Mutating a minibinder against a Mycobacterium avium replication-relaxation family protein

The surface covered by this binder is made of two helical segments, a short stretch of strand and the loops beside them. It belongs to a replication-relaxation family protein from Mycobacterium avium, and the sequence used may be just one domain of that protein.

Target sequence: MTTPNTGGSDRLHVVLLRLLADHHNALTTAQLRDLATEDLDRVGGVPLVNEVVYRALRTLLRRGTVRRHRSGGRHVQWSLTPSGRAAVHTESRAQ

Starting binder, 88 residues: NFYYFNIIMSMESPKELGEFLLKFLEENDDEEEFDEVADAVSVWYRKQAKKGKGSKKAIKYIQQLGDAILDGDAEKVEKITKKIKKNQ

In silico complex, binder last:
Amino acid sequence: MTTPNTGGSDRLHVVLLRLLADHHNALTTAQLRDLATEDLDRVGGVPLVNEVVYRALRTLLRRGTVRRHRSGGRHVQWSLTPSGRAAVHTESRAQ
Amino acid sequence: NFYYFNIIMSMESPKELGEFLLKFLEENDDEEEFDEVADAVSVWYRKQAKKGKGSKKAIKYIQQLGDAILDGDAEKVEKITKKIKKNQ
Repeated sequence: MTTPNTGGSDRLHVVLLRLLADHHNALTTAQLRDLATEDLDRVGGVPLVNEVVYRALRTLLRRGTVRRHRSGGRHVQWSLTPSGRAAVHTESRAQ
Repeated sequence: NFYYFNIIMSMESPKELGEFLLKFLEENDDEEEFDEVADAVSVWYRKQAKKGKGSKKAIKYIQQLGDAILDGDAEKVEKITKKIKKNQ
């Protein structure tokens, strides 16, 4: 038995992967927070904070679906790995 | 590896933390060390908020410092650290 409320973190993970797939450039944690907040806010959701988004990205990093990049004193940026791109395709097919 | 975690947990003030983070971000590109620091700052910030000491503004600056490190934003860390120093 599956409940929608237990999928809050899973929904954020799906949204973050989709956002990264939709954008050509790597995105910062704050950019992902703002984009994900807008995406989730359509259903009256609570605004996201950086820590929640960062922890979700860390989980995706551990799964090997995103990578993190920090160079030249720039902000931390995130992008999809090949595994992450495949995961987005698999999610699209399952629907 | 707990080297940075232990250093951060030993900090006594948000000023001290801000100065350390700025130096860390300027000198360090290692992903594992960054993860360790980010985790430690999150724990440190929650401990400070739990203590309930200081002004409402000081607590807000500590939260902003935590957010800035999660972005790797050295300029923001520096700006916030300067504000913390002025409000002591």

On the target, the helices contribute T29, A30, N50, E51, Y54, R55 and R58, the strand contributes R68, and the loops contribute T28, V49 and R70 through V76. Nothing was measured: the structures were predicted, and each effect came from comparing computed assessments of the interface. Every design was made from the best one so far, called the parent, and judged against it. Mutations always refer to the binder.

1. L70A shortened a leucine in the binder's fourth helix. The starting design had no reliable placement on the target, so the leucine had no contacts to assign. Predicted binding was essentially unchanged, and the mutation was not kept. In the variant's model, A70 lay against target N50 and Y54 and made a backbone hydrogen bond to target T29, but those contacts brought no clear advantage.

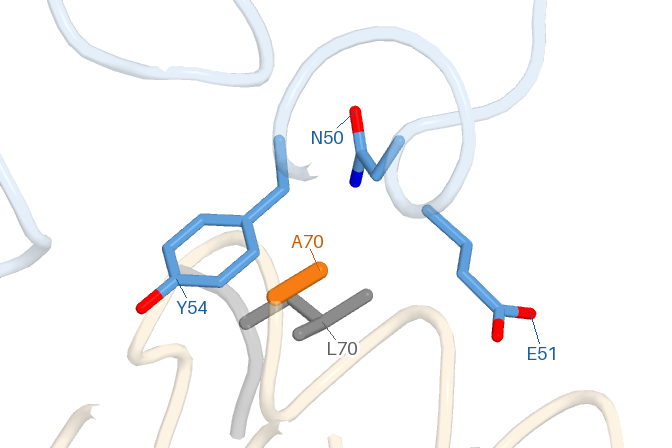
L70A near target N50, E51 and Y54, with the old side chain in gray, the new one in orange and target residues in blue. Here and below, any dashes link polar atoms that lie close in one sampled model; only those that persist from model to model count as bonds in the text.

2. D67N swapped an aspartate in the fourth helix for its neutral amide, again with no known contacts in the parent. The result was a predicted loss, and the design was dropped. Its position on the target was just as uncertain. Since asparagine is nearly the same size as aspartate, the charge or the hydrogen-bonding pattern may have mattered.

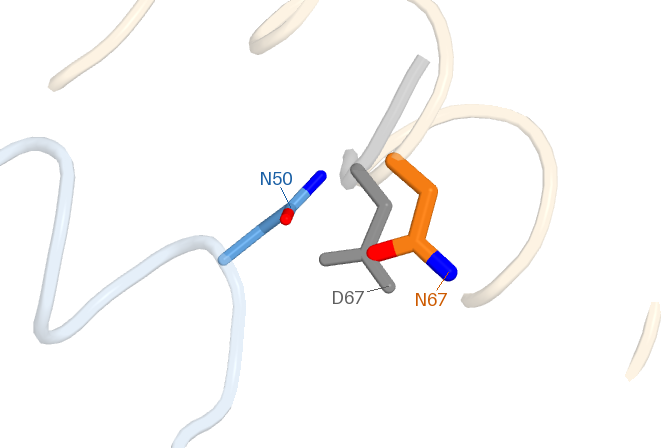
D67N shown with target N50.

3. F34S replaced a phenylalanine in the third helix, whose partners were also unknown, with a small polar residue. This was predicted to diminish binding, so F34 stayed. Neither version docked convincingly, which left only a general explanation: serine offers little of the nonpolar surface that a ring can bury.

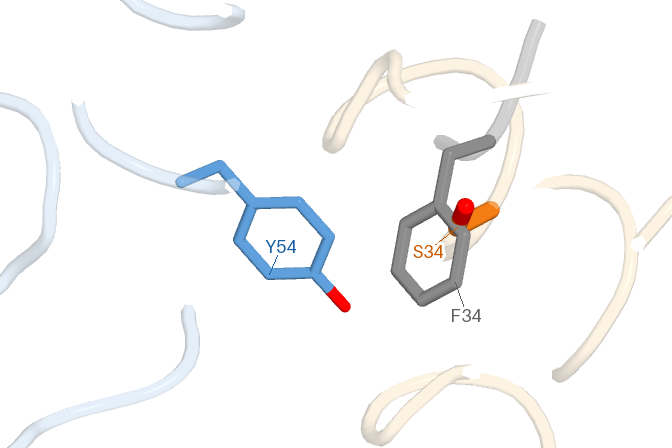
F34S beside target Y54, with the old binder laid onto the new pose.

4. E31K reversed a charge in the third helix, where the glutamate had no assignable contacts. A predicted loss followed, and the starting design remained the parent. The variant gave no trustworthy complex to inspect, though extra positive charge plausibly suited this arginine-rich target poorly.

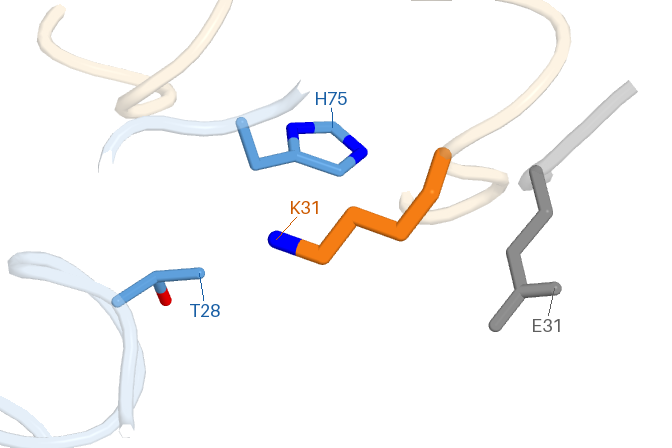
E31K with target T28 and H75, the old binder being superimposed on the new pose.

5. G66Q added a side chain to the fourth helix, at a glycine with no established contacts. It gave a predicted gain and became the parent. The binder now had a defined position, with Q66 hydrogen bonding to target E51. That bond may have helped, and so may the removal of glycine, whose flexibility tends to destabilize a helix.

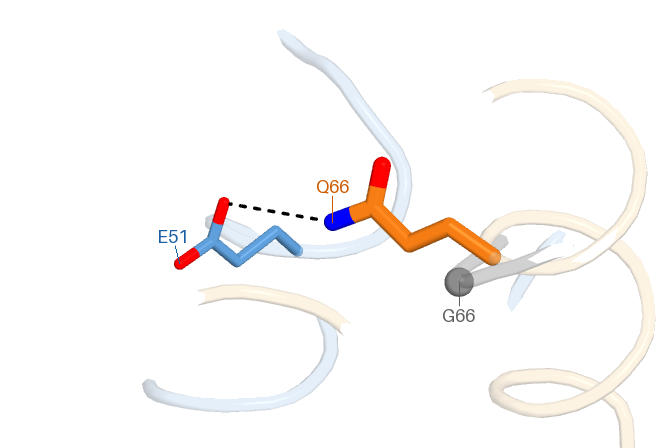
G66Q next to target E51.

6. M9L exchanged one hydrophobic residue for another in the first helix, where the methionine made no consistent contact with the target. Predicted binding stayed about level, and M9 was retained. The leucine also stayed out of the interface, so a conservative swap here probably had little to influence.

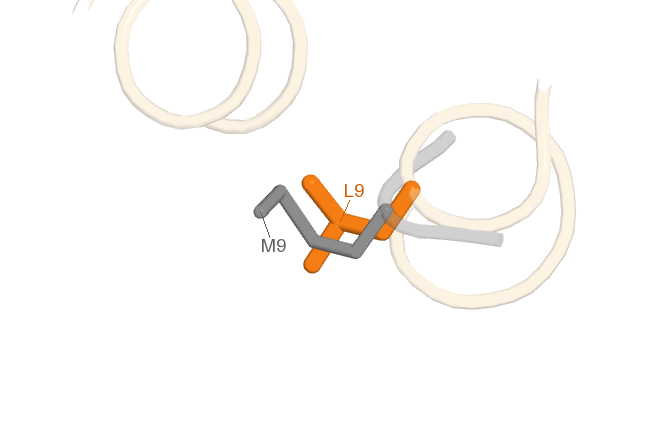
M9L, with no target residue near enough to be drawn.

7. D73L changed a binder loop aspartate that rested against target H75 and hydrogen bonded to it. The mutation was predicted to diminish binding and was discarded. The complex was no longer modelled with confidence. Leucine has no side-chain group that can hydrogen bond to a histidine, which was the likely cost.

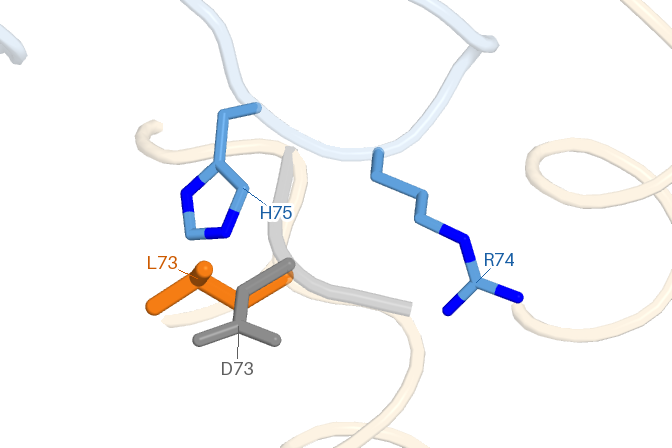
D73L alongside target R74 and H75.

8. L70A was made on the parent carrying G66Q. Here the leucine packed against target N50, E51 and Y54, and its backbone hydrogen bonded to target T29. This time there was a predicted gain, making G66Q/L70A the parent. Alanine kept the contacts with T29, N50 and Y54 but no longer reached E51.

The interface also shifted elsewhere. Binder L25 gained a backbone-to-backbone hydrogen bond with target G73, binder D29 met target S71, and binder S42 hydrogen bonded to target E51. Meanwhile, E51 lost its salt bridge to binder R46 and its hydrogen bond to binder Q66. The smaller side chain may have let the binder settle differently. Given the neutral result in design 1, the benefit apparently depended on G66Q being present.

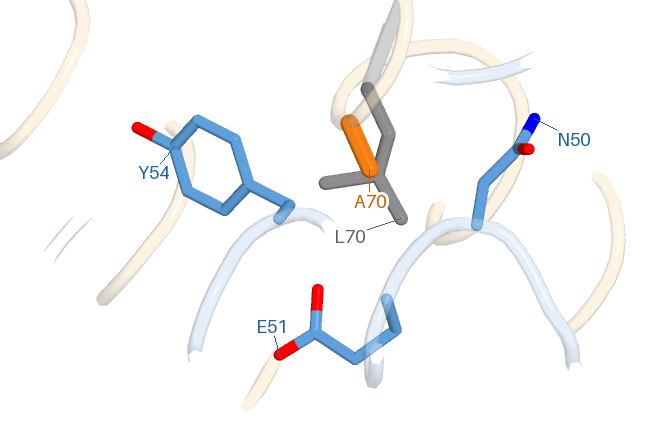
L70A with target N50, E51 and Y54.

9. F34L replaced the ring that now packed against target Y54, R70 and V76. There was no appreciable predicted change, and the parent kept F34. Leucine only grazed those residues. Elsewhere, binder D29 gained a salt bridge to target R70 and a hydrogen bond to the target G72 backbone, and the backbone of binder G72 bonded to target R70, while the link between binder L25 and target G73 disappeared. These changes may have offset one another. Together with F34S, this suggested a preference for a sizeable hydrophobic residue, though not necessarily an aromatic one.

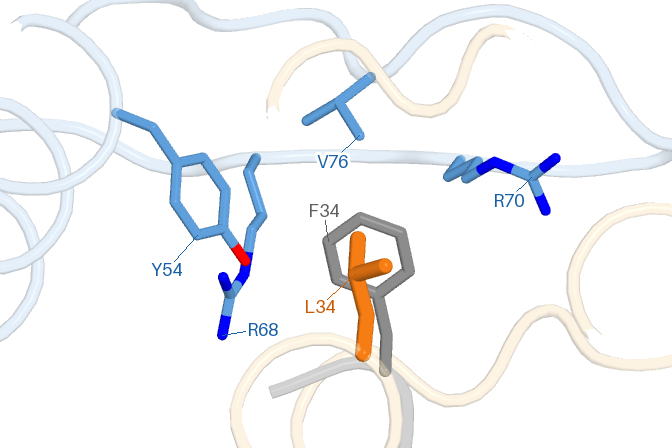
F34L among target Y54, R68, R70 and V76.

10. D67I put a branched hydrophobic residue in place of an aspartate that lay against target V49 and N50. The aspartate's side chain hydrogen bonded to the backbone of target N50 and E51, and its own backbone bonded to N50. The predicted loss was large, and the design was rejected. No dependable binding arrangement remained. N50 and E51 begin a target helix, where free backbone NH groups favor a negatively charged acceptor. Isoleucine cannot fill that role and neutral asparagine should fill it less well, which would account for both mutations at this position.

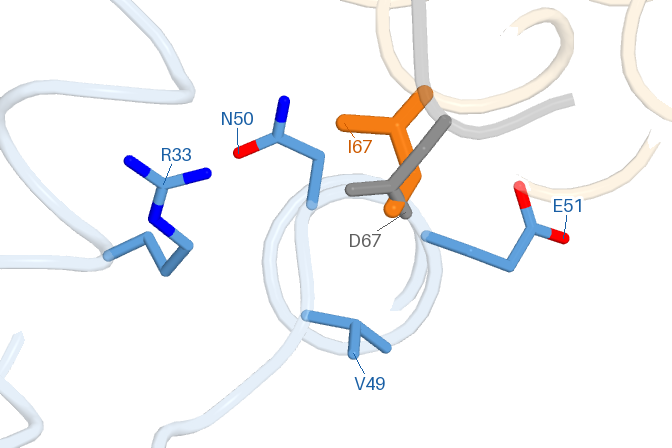
D67I near target R33, V49, N50 and E51, with the variant laid onto the parent's pose.

11. E31D kept the negative charge but shortened a side chain that only brushed target R68. This was predicted to boost binding, and G66Q/L70A/E31D became the parent. D31 packed against R68, although no salt bridge was identified between them. The shorter acid probably fitted better beside the arginine while keeping a compatible charge.

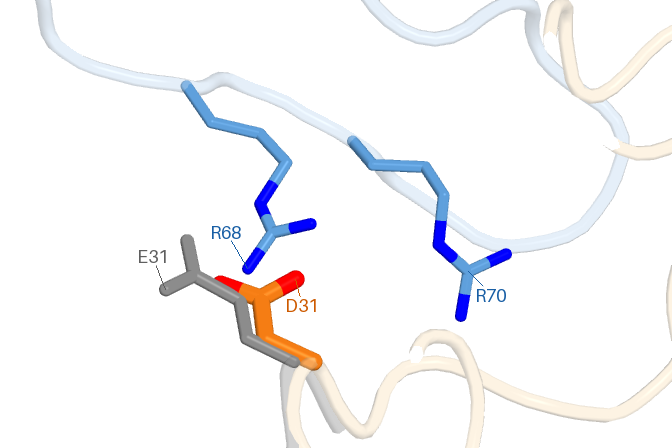
E31D beside target R68 and R70.

12. L25E introduced an acid in the second helix, at a leucine whose backbone hydrogen bonded to the backbone of target G73. It brought a large predicted loss and was not carried forward. The binder's placement became uncertain. The contacts did not explain this, since glutamate has the same backbone groups. Perhaps the leucine side chain supported the binder's own fold.

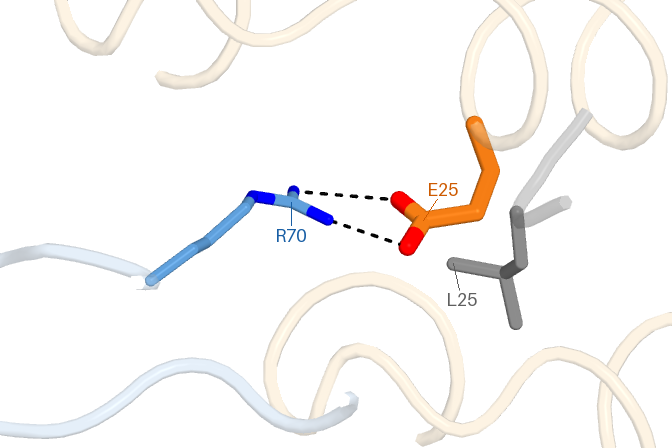
L25E shown with target R70.

13. D71L changed an aspartate in the fourth helix that packed against target T29 and A30 and hydrogen bonded to their backbone. Its own backbone paired with that of target V76. Binding was predicted to diminish sharply, so D71 stayed. The variant lacked a credible docked position. Like binder D67, this aspartate appeared to cap the start of a target helix, and leucine would leave those backbone groups without their partner.

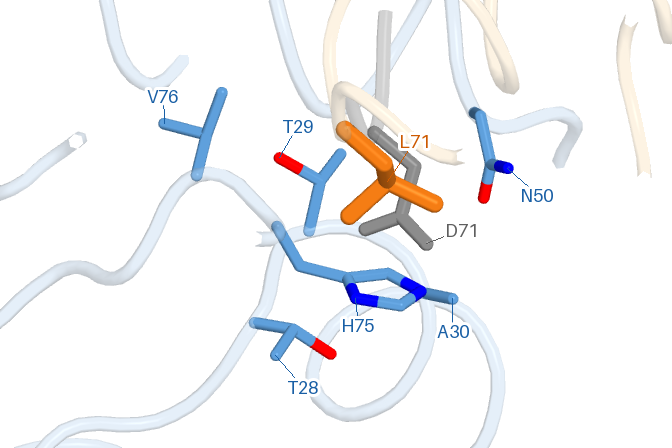
D71L overlaid on the parent's pose, with target T28, T29, A30, N50, H75 and V76.

14. L25R placed a positive charge at the leucine whose backbone bonded to target G73. The outcome was a large predicted loss, leaving the parent as it was. Again, no complex could be modelled reliably. With both charges faring badly here, the loss of leucine's hydrophobic packing seemed a better explanation than repulsion alone, though that remained an inference.

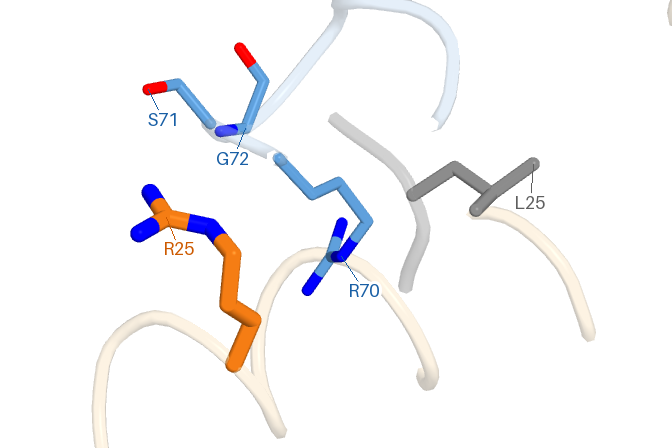
L25R overlaid on the parent's pose, near target R70, S71 and G72.

15. E12K reversed the charge of a binder loop residue with no persistent target contact. The prediction hardly moved, and the mutation was left out. The lysine found no steady partner either. Set beside E31K, this suggested that the location of a charge mattered more than the binder's net charge.

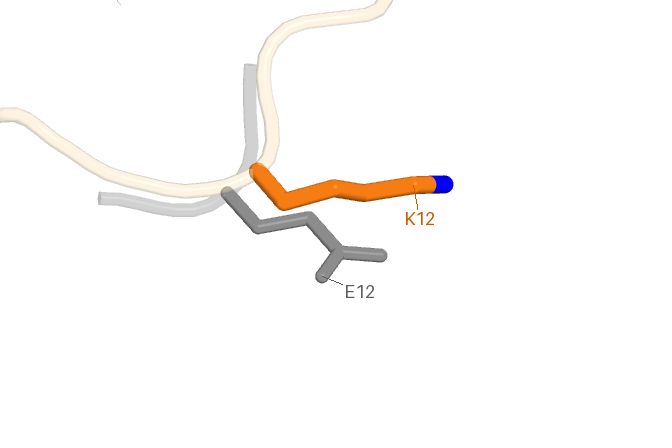
E12K, with no target residue close enough to appear.

16. D31R turned the aspartate packed against target R68 into an arginine. This was predicted to diminish binding greatly, and D31 was kept. The model no longer settled on a convincing complex. A long, positive side chain near target R68 and R70 probably caused repulsion or crowding. That fitted the whole series here: aspartate did better than glutamate, while lysine and arginine both gave predicted losses.

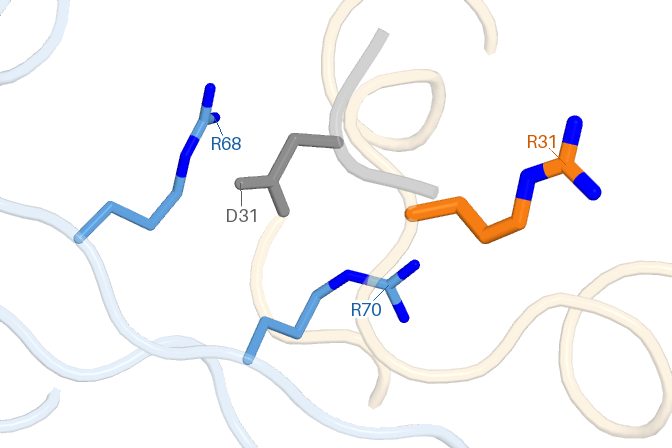
D31R near target R68 and R70, with the variant superimposed on the parent's pose.

The best design overall was G66Q/L70A/E31D. It showed a large predicted gain over the start, and its interface was modelled with confidence.

Final binder: NFYYFNIIMSMESPKELGEFLLKFLEENDDDEEFDEVADAVSVWYRKQAKKGKGSKKAIKYIQQLQDAIADGDAEKVEKITKKIKKNQ

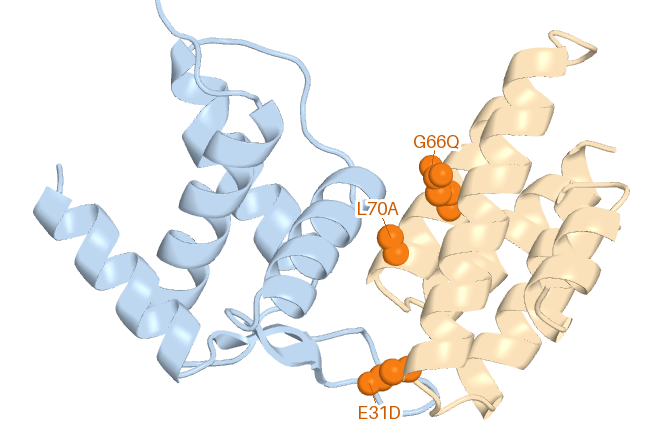
The whole final complex, with the target in pale blue, the binder in pale orange and the side chains that differ from the start as orange spheres.

For this target, the predictions favored a binder with well-placed acidic side chains around a modest hydrophobic patch. Binder D67 and D71 bonded to the backbone at the starts of two target helices, at N50/E51 and T29/A30, while binder D73 bonded to target H75. Hydrophobic replacements were disfavored at all three, as was asparagine at 67. Facing target R68, binder position 31 did best with a short acid, and lysine or arginine there should be avoided.

Around target Y54, the predictions favored a substantial hydrophobic residue at binder position 34, with phenylalanine and leucine about equal. They also favored alanine at 70 once glutamine had replaced glycine at 66, where it ended up packing against target E51. Binder position 25 did better with leucine than with either charged replacement, while the swaps at 9 and 12 made little difference.

The final model also included salt bridges from binder D35 to target R58 and R68, and from binder D39 to target R55 and R58. Binder D35 hydrogen bonded to target Y54, and binder A38 packed against the same tyrosine. Binder S42 bonded to target E51 and R55, while binder N28 and D29 engaged the target loop from R70 to G72. None of these binder positions was mutated, so their importance was untested, but they fitted the predicted preference for acids and hydrogen-bonding side chains against this arginine-rich surface.